Shaping a nanobody against a Bacillota group-specific protein

The surface this nanobody covers is a stretch of helix and the loops beside it, with acidic, polar and aromatic side chains close together. It belongs to a group-specific protein from Bacillota, of which the sequence here may be one domain. Every structure and binding outcome below is computed from models of the complex rather than measured.

Target: MKFYIGSGMKNSRLVQYYAGILKKNGWQQTYDWTVHVNQEVSARDICGYAEAEKQGIADSDAVILLLPAGRGSHVELGMALAWNKKIYLCTSNREDFSIENTVAFYELPQVVRLTGTADENLKRIMEG

Starting nanobody: QVQLVESGGGLVQPRGSLRLSCAASGFTFEYTDMSWYRQAPGKEREMVSTISLSGEFTNYSDSVKGRFTISRDNAKNTVYLHMNSLKPEDTAVYYCNAPGLTGGPWGQGTQVTVSS

Modelled complex:
């Protein structure tokens, strides 16, 4: 099973935790953007990273998005929806899916919403 | 299939110089940051240097800063490590890697031996 994980840059450690557990269980990460989070970058670098992230989503079987997430992760959600990927949208704060806070696209049937701990969410992702 | 082929190693005297090359294939090299790592006998593999996909930004471990220079040629899908002022402590197998491509294979590496 090939996967891509998106989130905000402040969440890179949680992304690495999810990715580590999935890889330990035989999943293949398509691209790891967290390796360059603290590097100096140019506008050319940013564009190239966007191309690599886009390719990582295209190559994946499953897209995992960790909330809280920024504007880039919502673009990634849109690509995952359009390409008919398996989508797991994870949070430790179930208020993210309340009527007051949800986003219409979170509620599509293609999106699996997970509100547990990281380990609970990972167990559900690996079970299918 | 991602392939990384390191070359340019050899036996060199202290204060000598070497240029390592890494030929890359099987991925879009121009969208990929590249790194050099090394592993001495009995030690863990350690980062030596990184270069951004544009080549505009580089980083070095403290042990090699000022002596080694990383560069890349995106037209040739090749990353280089220019090694100057070599010391016996630099003796290791040197590997290139694409850190963002997790699960990509390590190459065979190239042996650098600095005589004491």
């Amino acid at each position: 099973m090939k996967f891509y994980i998106g989130s905000g840059m402040k969440n890179s450690r949680l992304v690495q935790y999810y990715a580590g557990i999935l890889k330990k269980n035989g999943w293949q990460q398509t691209y790891d953007w967290t390796v360059h989070v603290n590097q100096e970058v140019s506008a050319r670098d940013i564009c190239g990273y966007a191309e690599a992230e886009k390719q990582g989503i295209a190559d994946s079987d499953a897209v995992i998005l960790l909330l809280p997430a920024g504007r880039g992760s919502h673009v990634e959600l849109g690509m995952a929806l359009a390409w008919n990927k398996k989508i797991y949208l994870c949070t430790s704060n179930r208020e993210d899916f309340s009527i007051e806070n949800t986003v219409a696209f979170y509620e599509l049937p293609q999106v699996v919403r997970l509100t547990g701990t990281a380990d609970e969410n990972l167990k559900r992702i690996m079970e299918g | 299939q991602v392939q990384l082929v390191e070359s340019g190693g050899g036996l060199v005297q202290p204060r000598g110089s070497l240029r390592l090359s890494c030929a890359a294939s099987g991925f879009t090299f121009e969208y990929t940051d590249m790194s050099w790592y090394r592993q001495a006998p009995g030690k863990e593999r350690e980062m030596v240097s990184t270069i951004s996909l544009s080549g505009e930004f580089t980083n070095y471990s403290d042990s090699v800063k000022g002596r080694f220079t990383i560069s890349r040629d995106n037209a040739k899908n090749t990353v280089y490590l220019h090694m100057n002022s070599l010391k016996p402590e630099d003796t290791a197998v040197y590997y290139c890697n694409a850190p963002g491509l997790t699960g990509g294979p390590w190459g065979q590496g190239t042996q650098v031996t600095v005589s004491s």

Residues are numbered sequentially along each chain, with no antibody numbering scheme. Each design makes one or more swaps in the baseline, the best nanobody so far.

1. Problem: Would the E56D variant be predicted to bind less well than the baseline? Solution: No, about as well. In CDR2, E56 hydrogen-bonds to target S42. The shorter aspartate keeps that bond, rests against S42 and forms a salt bridge with target R44, but also lies near the like charge of target D45. Attraction and repulsion may cancel. E56 stays.

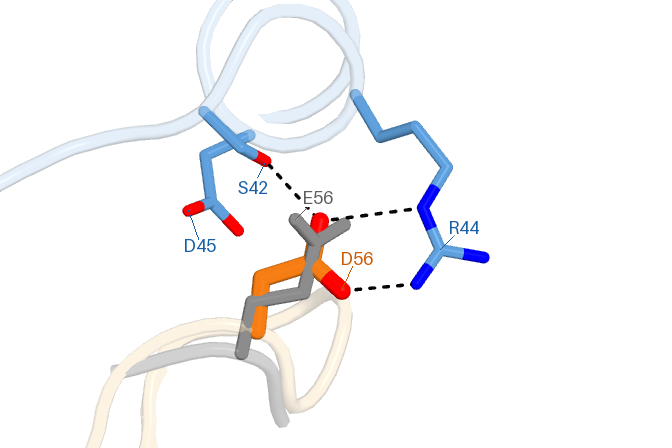
E56D beside target S42, R44 and D45, with the old side chain gray, the new one orange and target residues blue. The close-ups each come from a single predicted structure, whose polar contacts are dashed; the text goes by what most predictions agree on, which may be fewer bonds.

2. Problem: Does Y31N improve predicted binding? Solution: Yes. The CDR1 tyrosine lies against target E51, whereas asparagine settles against G48 in the same helix. Glycine has no side chain, so a compact residue can plausibly nestle closer to the helix there. Y31N joins the baseline.

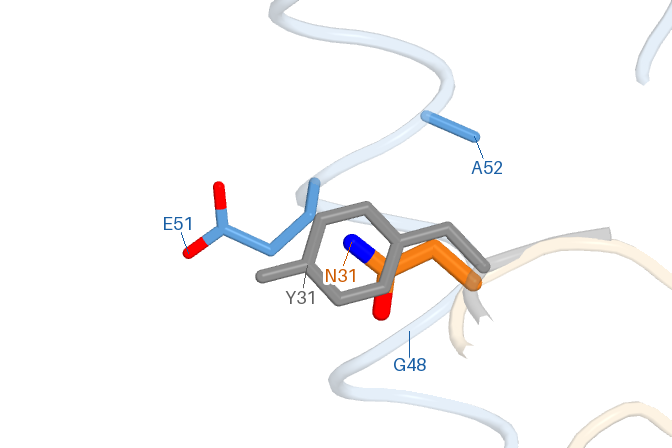
Y31N with target G48, E51 and A52.

3. Problem: Does N31E cost us anything in predicted binding? Solution: Yes, a great deal. Asparagine sits against target G48, but with glutamate the model finds no convincing placement for the nanobody. A longer, negative side chain near target E51 may be repelled. N31 stays.

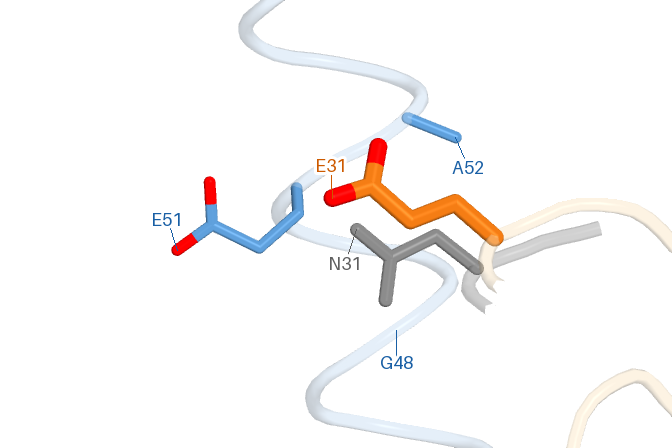
N31E with target G48, E51 and A52.

4. Problem: Would the N31L variant be expected to bind less well than the baseline? Solution: Yes, far less well. Leucine keeps the contact with target G48 and reaches E51. Elsewhere, binder E56 gains contact with target S42, but binder L53 loses target D45 and binder L101 loses target Y31. A greasy side chain beside an acid may fit poorly and shift the other loops. We keep N31.

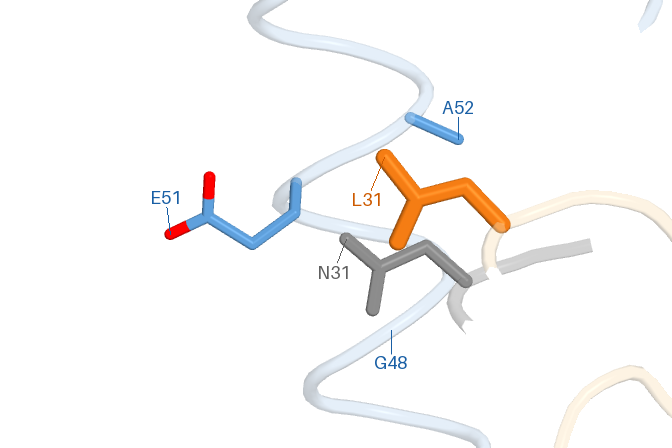
N31L with target G48, E51 and A52.

5. Problem: Does S52N improve binding in the model? Solution: Yes. This CDR2 serine hydrogen-bonds to target D45. Asparagine preserves the bond, presses against D45 and adds a hydrogen bond to the backbone of target E40. Its longer amide appears to bridge the helix and the adjoining loop. S52N is carried forward.

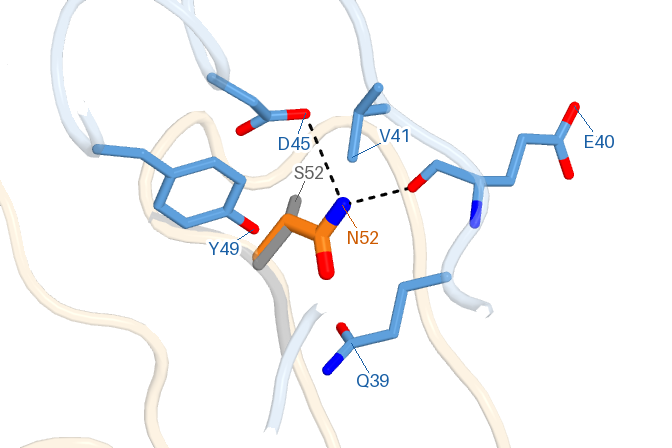
S52N with target Q39, E40, V41, D45 and Y49.

6. Problem: Does N31S+G100Y+T102Q cost us any predicted binding? Solution: Yes, the loss is large, and no reliable arrangement emerges. In the baseline, N31 touches target G48. In CDR3, G100 makes a backbone-to-backbone hydrogen bond with target D32, while T102 bonds to the backbone of target Q29 and lies against Q29 and D32. Tyrosine could crowd that close backbone approach, but no single swap can be blamed. All are dropped.

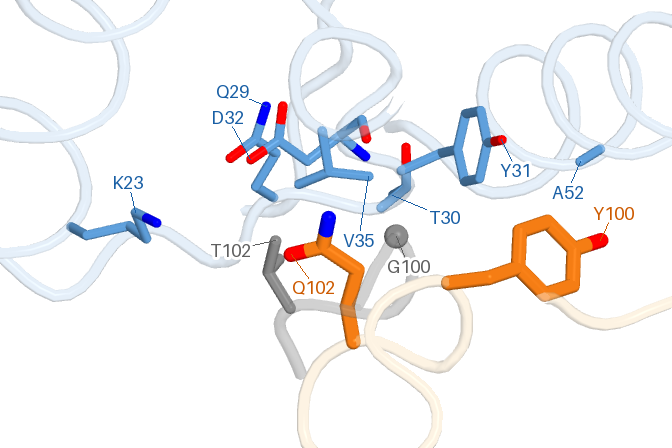
T102Q and G100Y with target K23, Q29, T30, Y31, D32, V35 and A52.

7. Problem: Would L53P+E56K+L101E be predicted to bind less well than the baseline? Solution: Yes, much less well, with no dependable binding position. The swaps replace L53, which lies across target D45, G48 and Y49; E56, which bonds to target S42; and L101, which touches target Y31. Lysine near target R44 could be repelled, and glutamate gives up a hydrophobic contact, but their effects cannot be separated from proline's. The baseline stands.

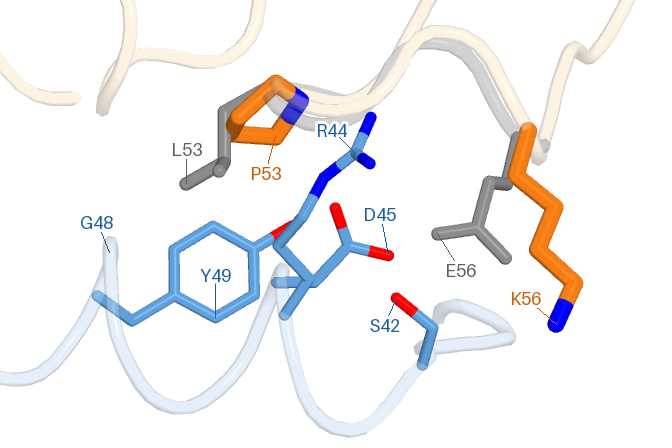
L53P and E56K, laid onto the earlier design's pose, with target S42, R44, D45, G48 and Y49.

8. Problem: Does L53Y improve predicted binding? Solution: No, it makes it far worse. Leucine fits against the target helix at D45, G48 and Y49, while the tyrosine variant cannot be placed with confidence. The likely reason is too little room for a large ring. L53 stays.

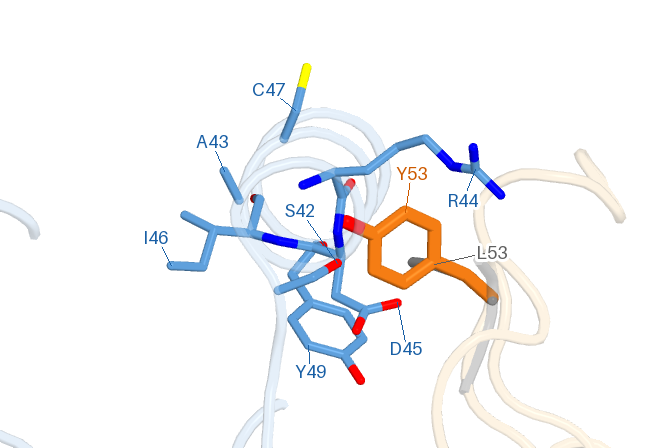
L53Y, laid onto the earlier design's pose, with target S42, A43, R44, D45, I46, C47 and Y49.

9. Problem: Does E56L cost us anything in modelled binding? Solution: Yes, heavily, and the nanobody's position becomes uncertain. Leucine cannot make glutamate's hydrogen bond to target S42 or offer a negative charge to nearby R44. Since aspartate is tolerated, this spot seems to prefer a polar, probably acidic, residue. We keep E56.

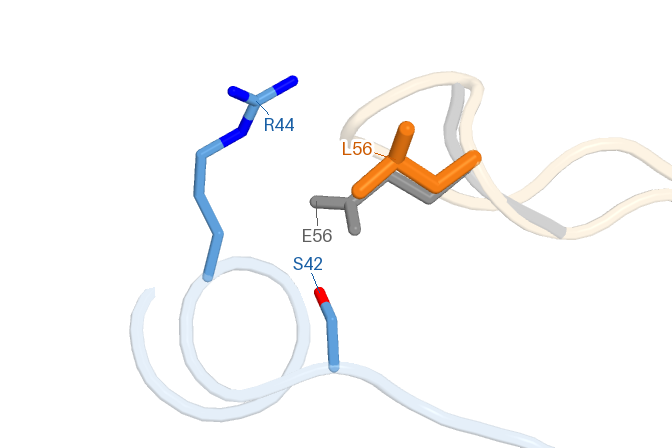
E56L, laid onto the earlier design's pose, with target S42 and R44.

10. Problem: Would the S54Y variant be expected to bind less well than the baseline? Solution: Yes, far less well. This CDR2 serine touches target R44 and hydrogen-bonds to target D45 through both side chain and backbone. Tyrosine keeps only the R44 contact. Binder E56 gains a salt bridge with R44, but that apparently cannot replace the close hold on D45. S54 stays.

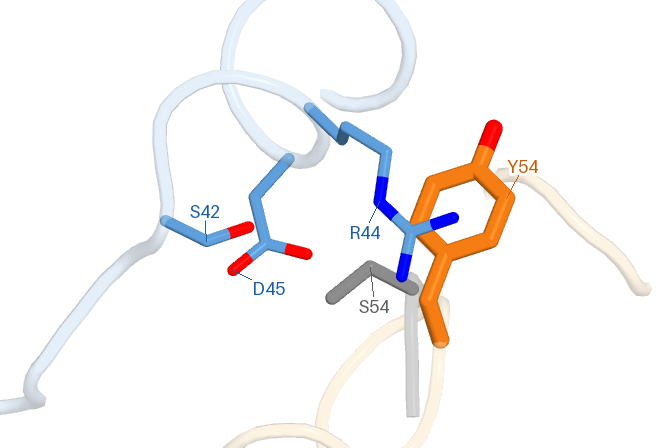
S54Y with target S42, R44 and D45.

11. Problem: Does D33K improve predicted binding? Solution: No, it makes it much worse. In this baseline, the CDR1 aspartate touches and hydrogen-bonds to target H36 and Y49. With lysine, no credible complex forms in the model. Lysine is longer, oppositely charged and unable to accept hydrogen bonds, any of which could spoil the fit. D33 stays.

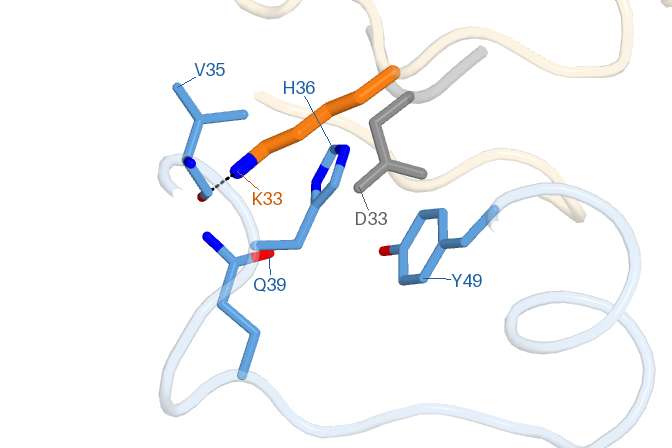
D33K with target V35, H36, Q39 and Y49.

12. Problem: Does N31L cost us predicted binding now that the baseline carries N52? Solution: Yes, binding is lost. Leucine again adds target E51 to the G48 contact. This time binder T102 loses both its hydrogen bond and its packing with target Q29. On both backgrounds, then, leucine comes with losses in distant loops, suggesting that it nudges the whole nanobody. N31 stays.

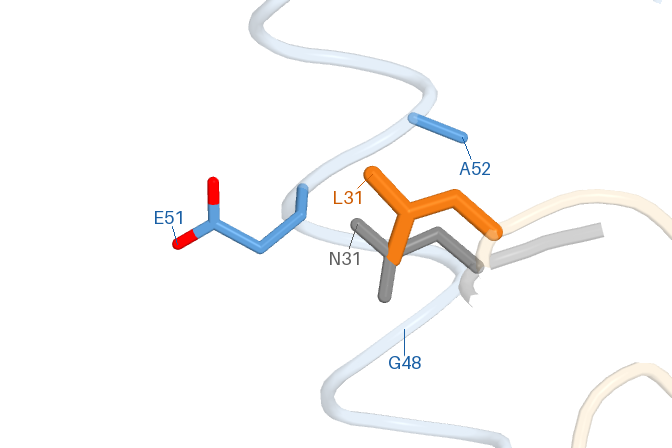
N31L on the N52 background, with target G48, E51 and A52.

13. Problem: Would N52H+L53Q+G100R be predicted to bind less well than the baseline? Solution: Yes, by a wide margin, and the model settles on no clear pose. The swaps disturb N52's bridge between target E40 and D45, L53's seat on the helix and G100's backbone bond to target D32. Added bulk or polarity could upset any of these, so the culprit is unknown. None is kept.

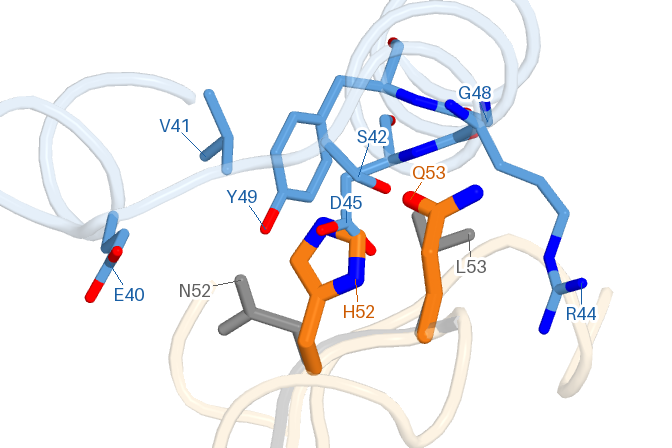
N52H and L53Q, laid onto the earlier design's pose, with target E40, V41, S42, R44, D45, G48 and Y49.

14. Problem: Does T32Y+L53P+T102S improve predicted binding? Solution: Yes. In CDR1, T32 has no lasting target contact, whereas tyrosine reaches target Y31 and A52. P53 keeps leucine's contacts with target D45 and Y49 but gives up G48. S102 lets go of target D32, stays against Q29 and hydrogen-bonds to K23 and Q29. Binder E56 loses its bond to target S42, and binder L101 loses target Y31. The new aromatic packing may help, but the credit belongs to the set, and all three swaps enter the baseline. Proline at 53 is evidently tolerated in this company, despite design 7.

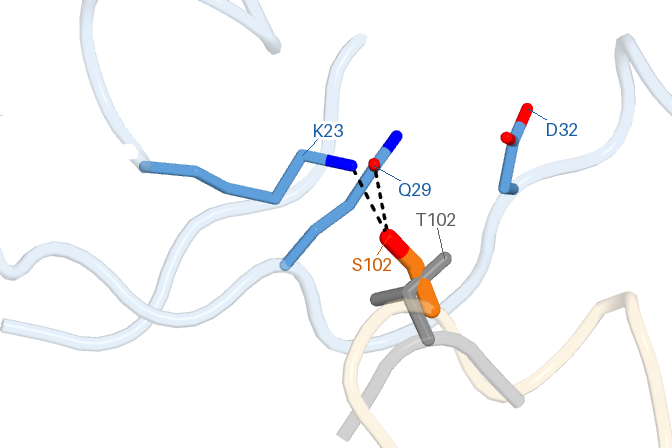
T102S with target K23, Q29 and D32.

15. Problem: Does G103N cost us any predicted binding? Solution: No, binding holds. This CDR3 glycine has no persistent target contact, and asparagine only brushes target K23, W27, Q28 and Q29. Such glancing contact probably adds little. G103 stays.

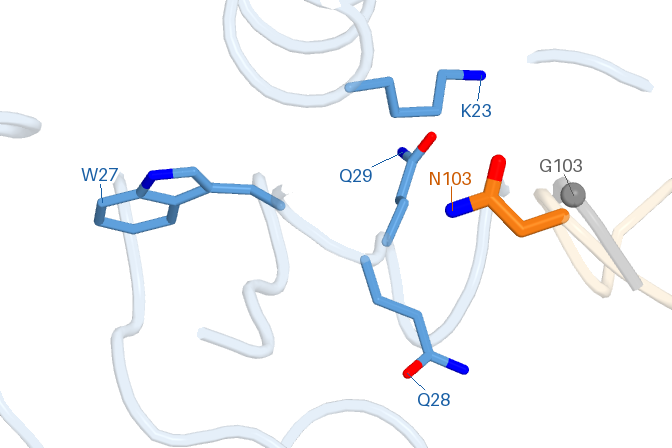
G103N with target K23, W27, Q28 and Q29.

16. Problem: Would F57R+G103N+G104A be expected to bind less well than the baseline? Solution: Yes, less well. In CDR2, F57 covers target E40, V41 and S42. Arginine engages only E40, through packing, a salt bridge and a hydrogen bond to its backbone. N103 touches target Q28 and bonds to the backbone of Q29, while position 104 still makes no regular contact. Binder E56 gains packing and a salt bridge with target R44. However, hydrogen bonds vanish between binder D33 and target Q39, binder N52 and target E40, and binder S102 and target K23. These losses may outweigh the gains, though no swap is isolated. The baseline stands.

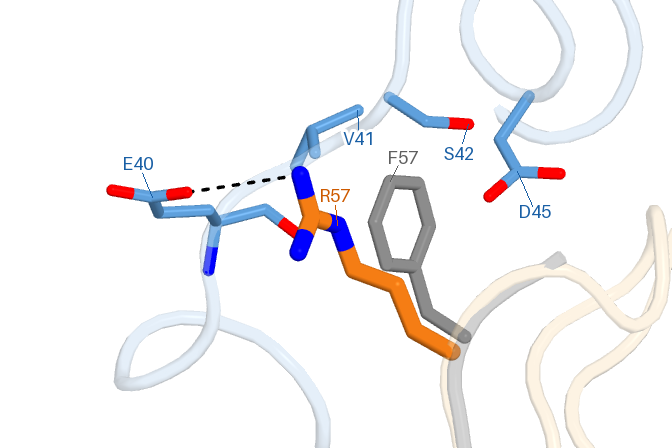
F57R with target E40, V41, S42 and D45.

The best overall is design 14, which carries Y31N+T32Y+S52N+L53P+T102S. It is predicted to bind far better than the starting nanobody, with a confidently modelled interface.

Final nanobody: QVQLVESGGGLVQPRGSLRLSCAASGFTFENYDMSWYRQAPGKEREMVSTINPSGEFTNYSDSVKGRFTISRDNAKNTVYLHMNSLKPEDTAVYYCNAPGLSGGPWGQGTQVTVSS

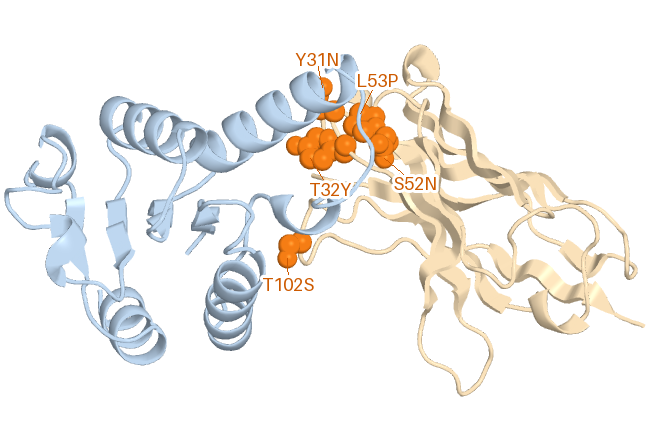
The final complex, with the target pale blue, the binder pale orange and the side chains that differ from the start as orange spheres.

What does this target want from a binder? Around its D45, the predictions favor compact CDR2 residues: asparagine at 52 to reach the target's E40 backbone, leucine or proline at 53 against the helix, and serine at 54 for hydrogen bonds. An acid suits binder position 56, and F57 covers the neighboring target loop.

In CDR1, they favor a small, neutral amide at 31 over target G48 and aspartate at 33 bonding to target Y49. In CDR3, binder P99 rests on target V35, and G100 pairs backbones with target D32. Binder Y32, against target Y31 and A52, and binder S102, bonding to target K23 and Q29, are supported only as a set with P53.

The predictions argue against tyrosine at binder positions 53 and 54, glutamate or leucine at 31, lysine at 33 and leucine at 56. Bulk at 100 is suspect, though tried only in combination. New salt bridges alone are a poor guide, since none of the designs that gain one is predicted to beat its baseline.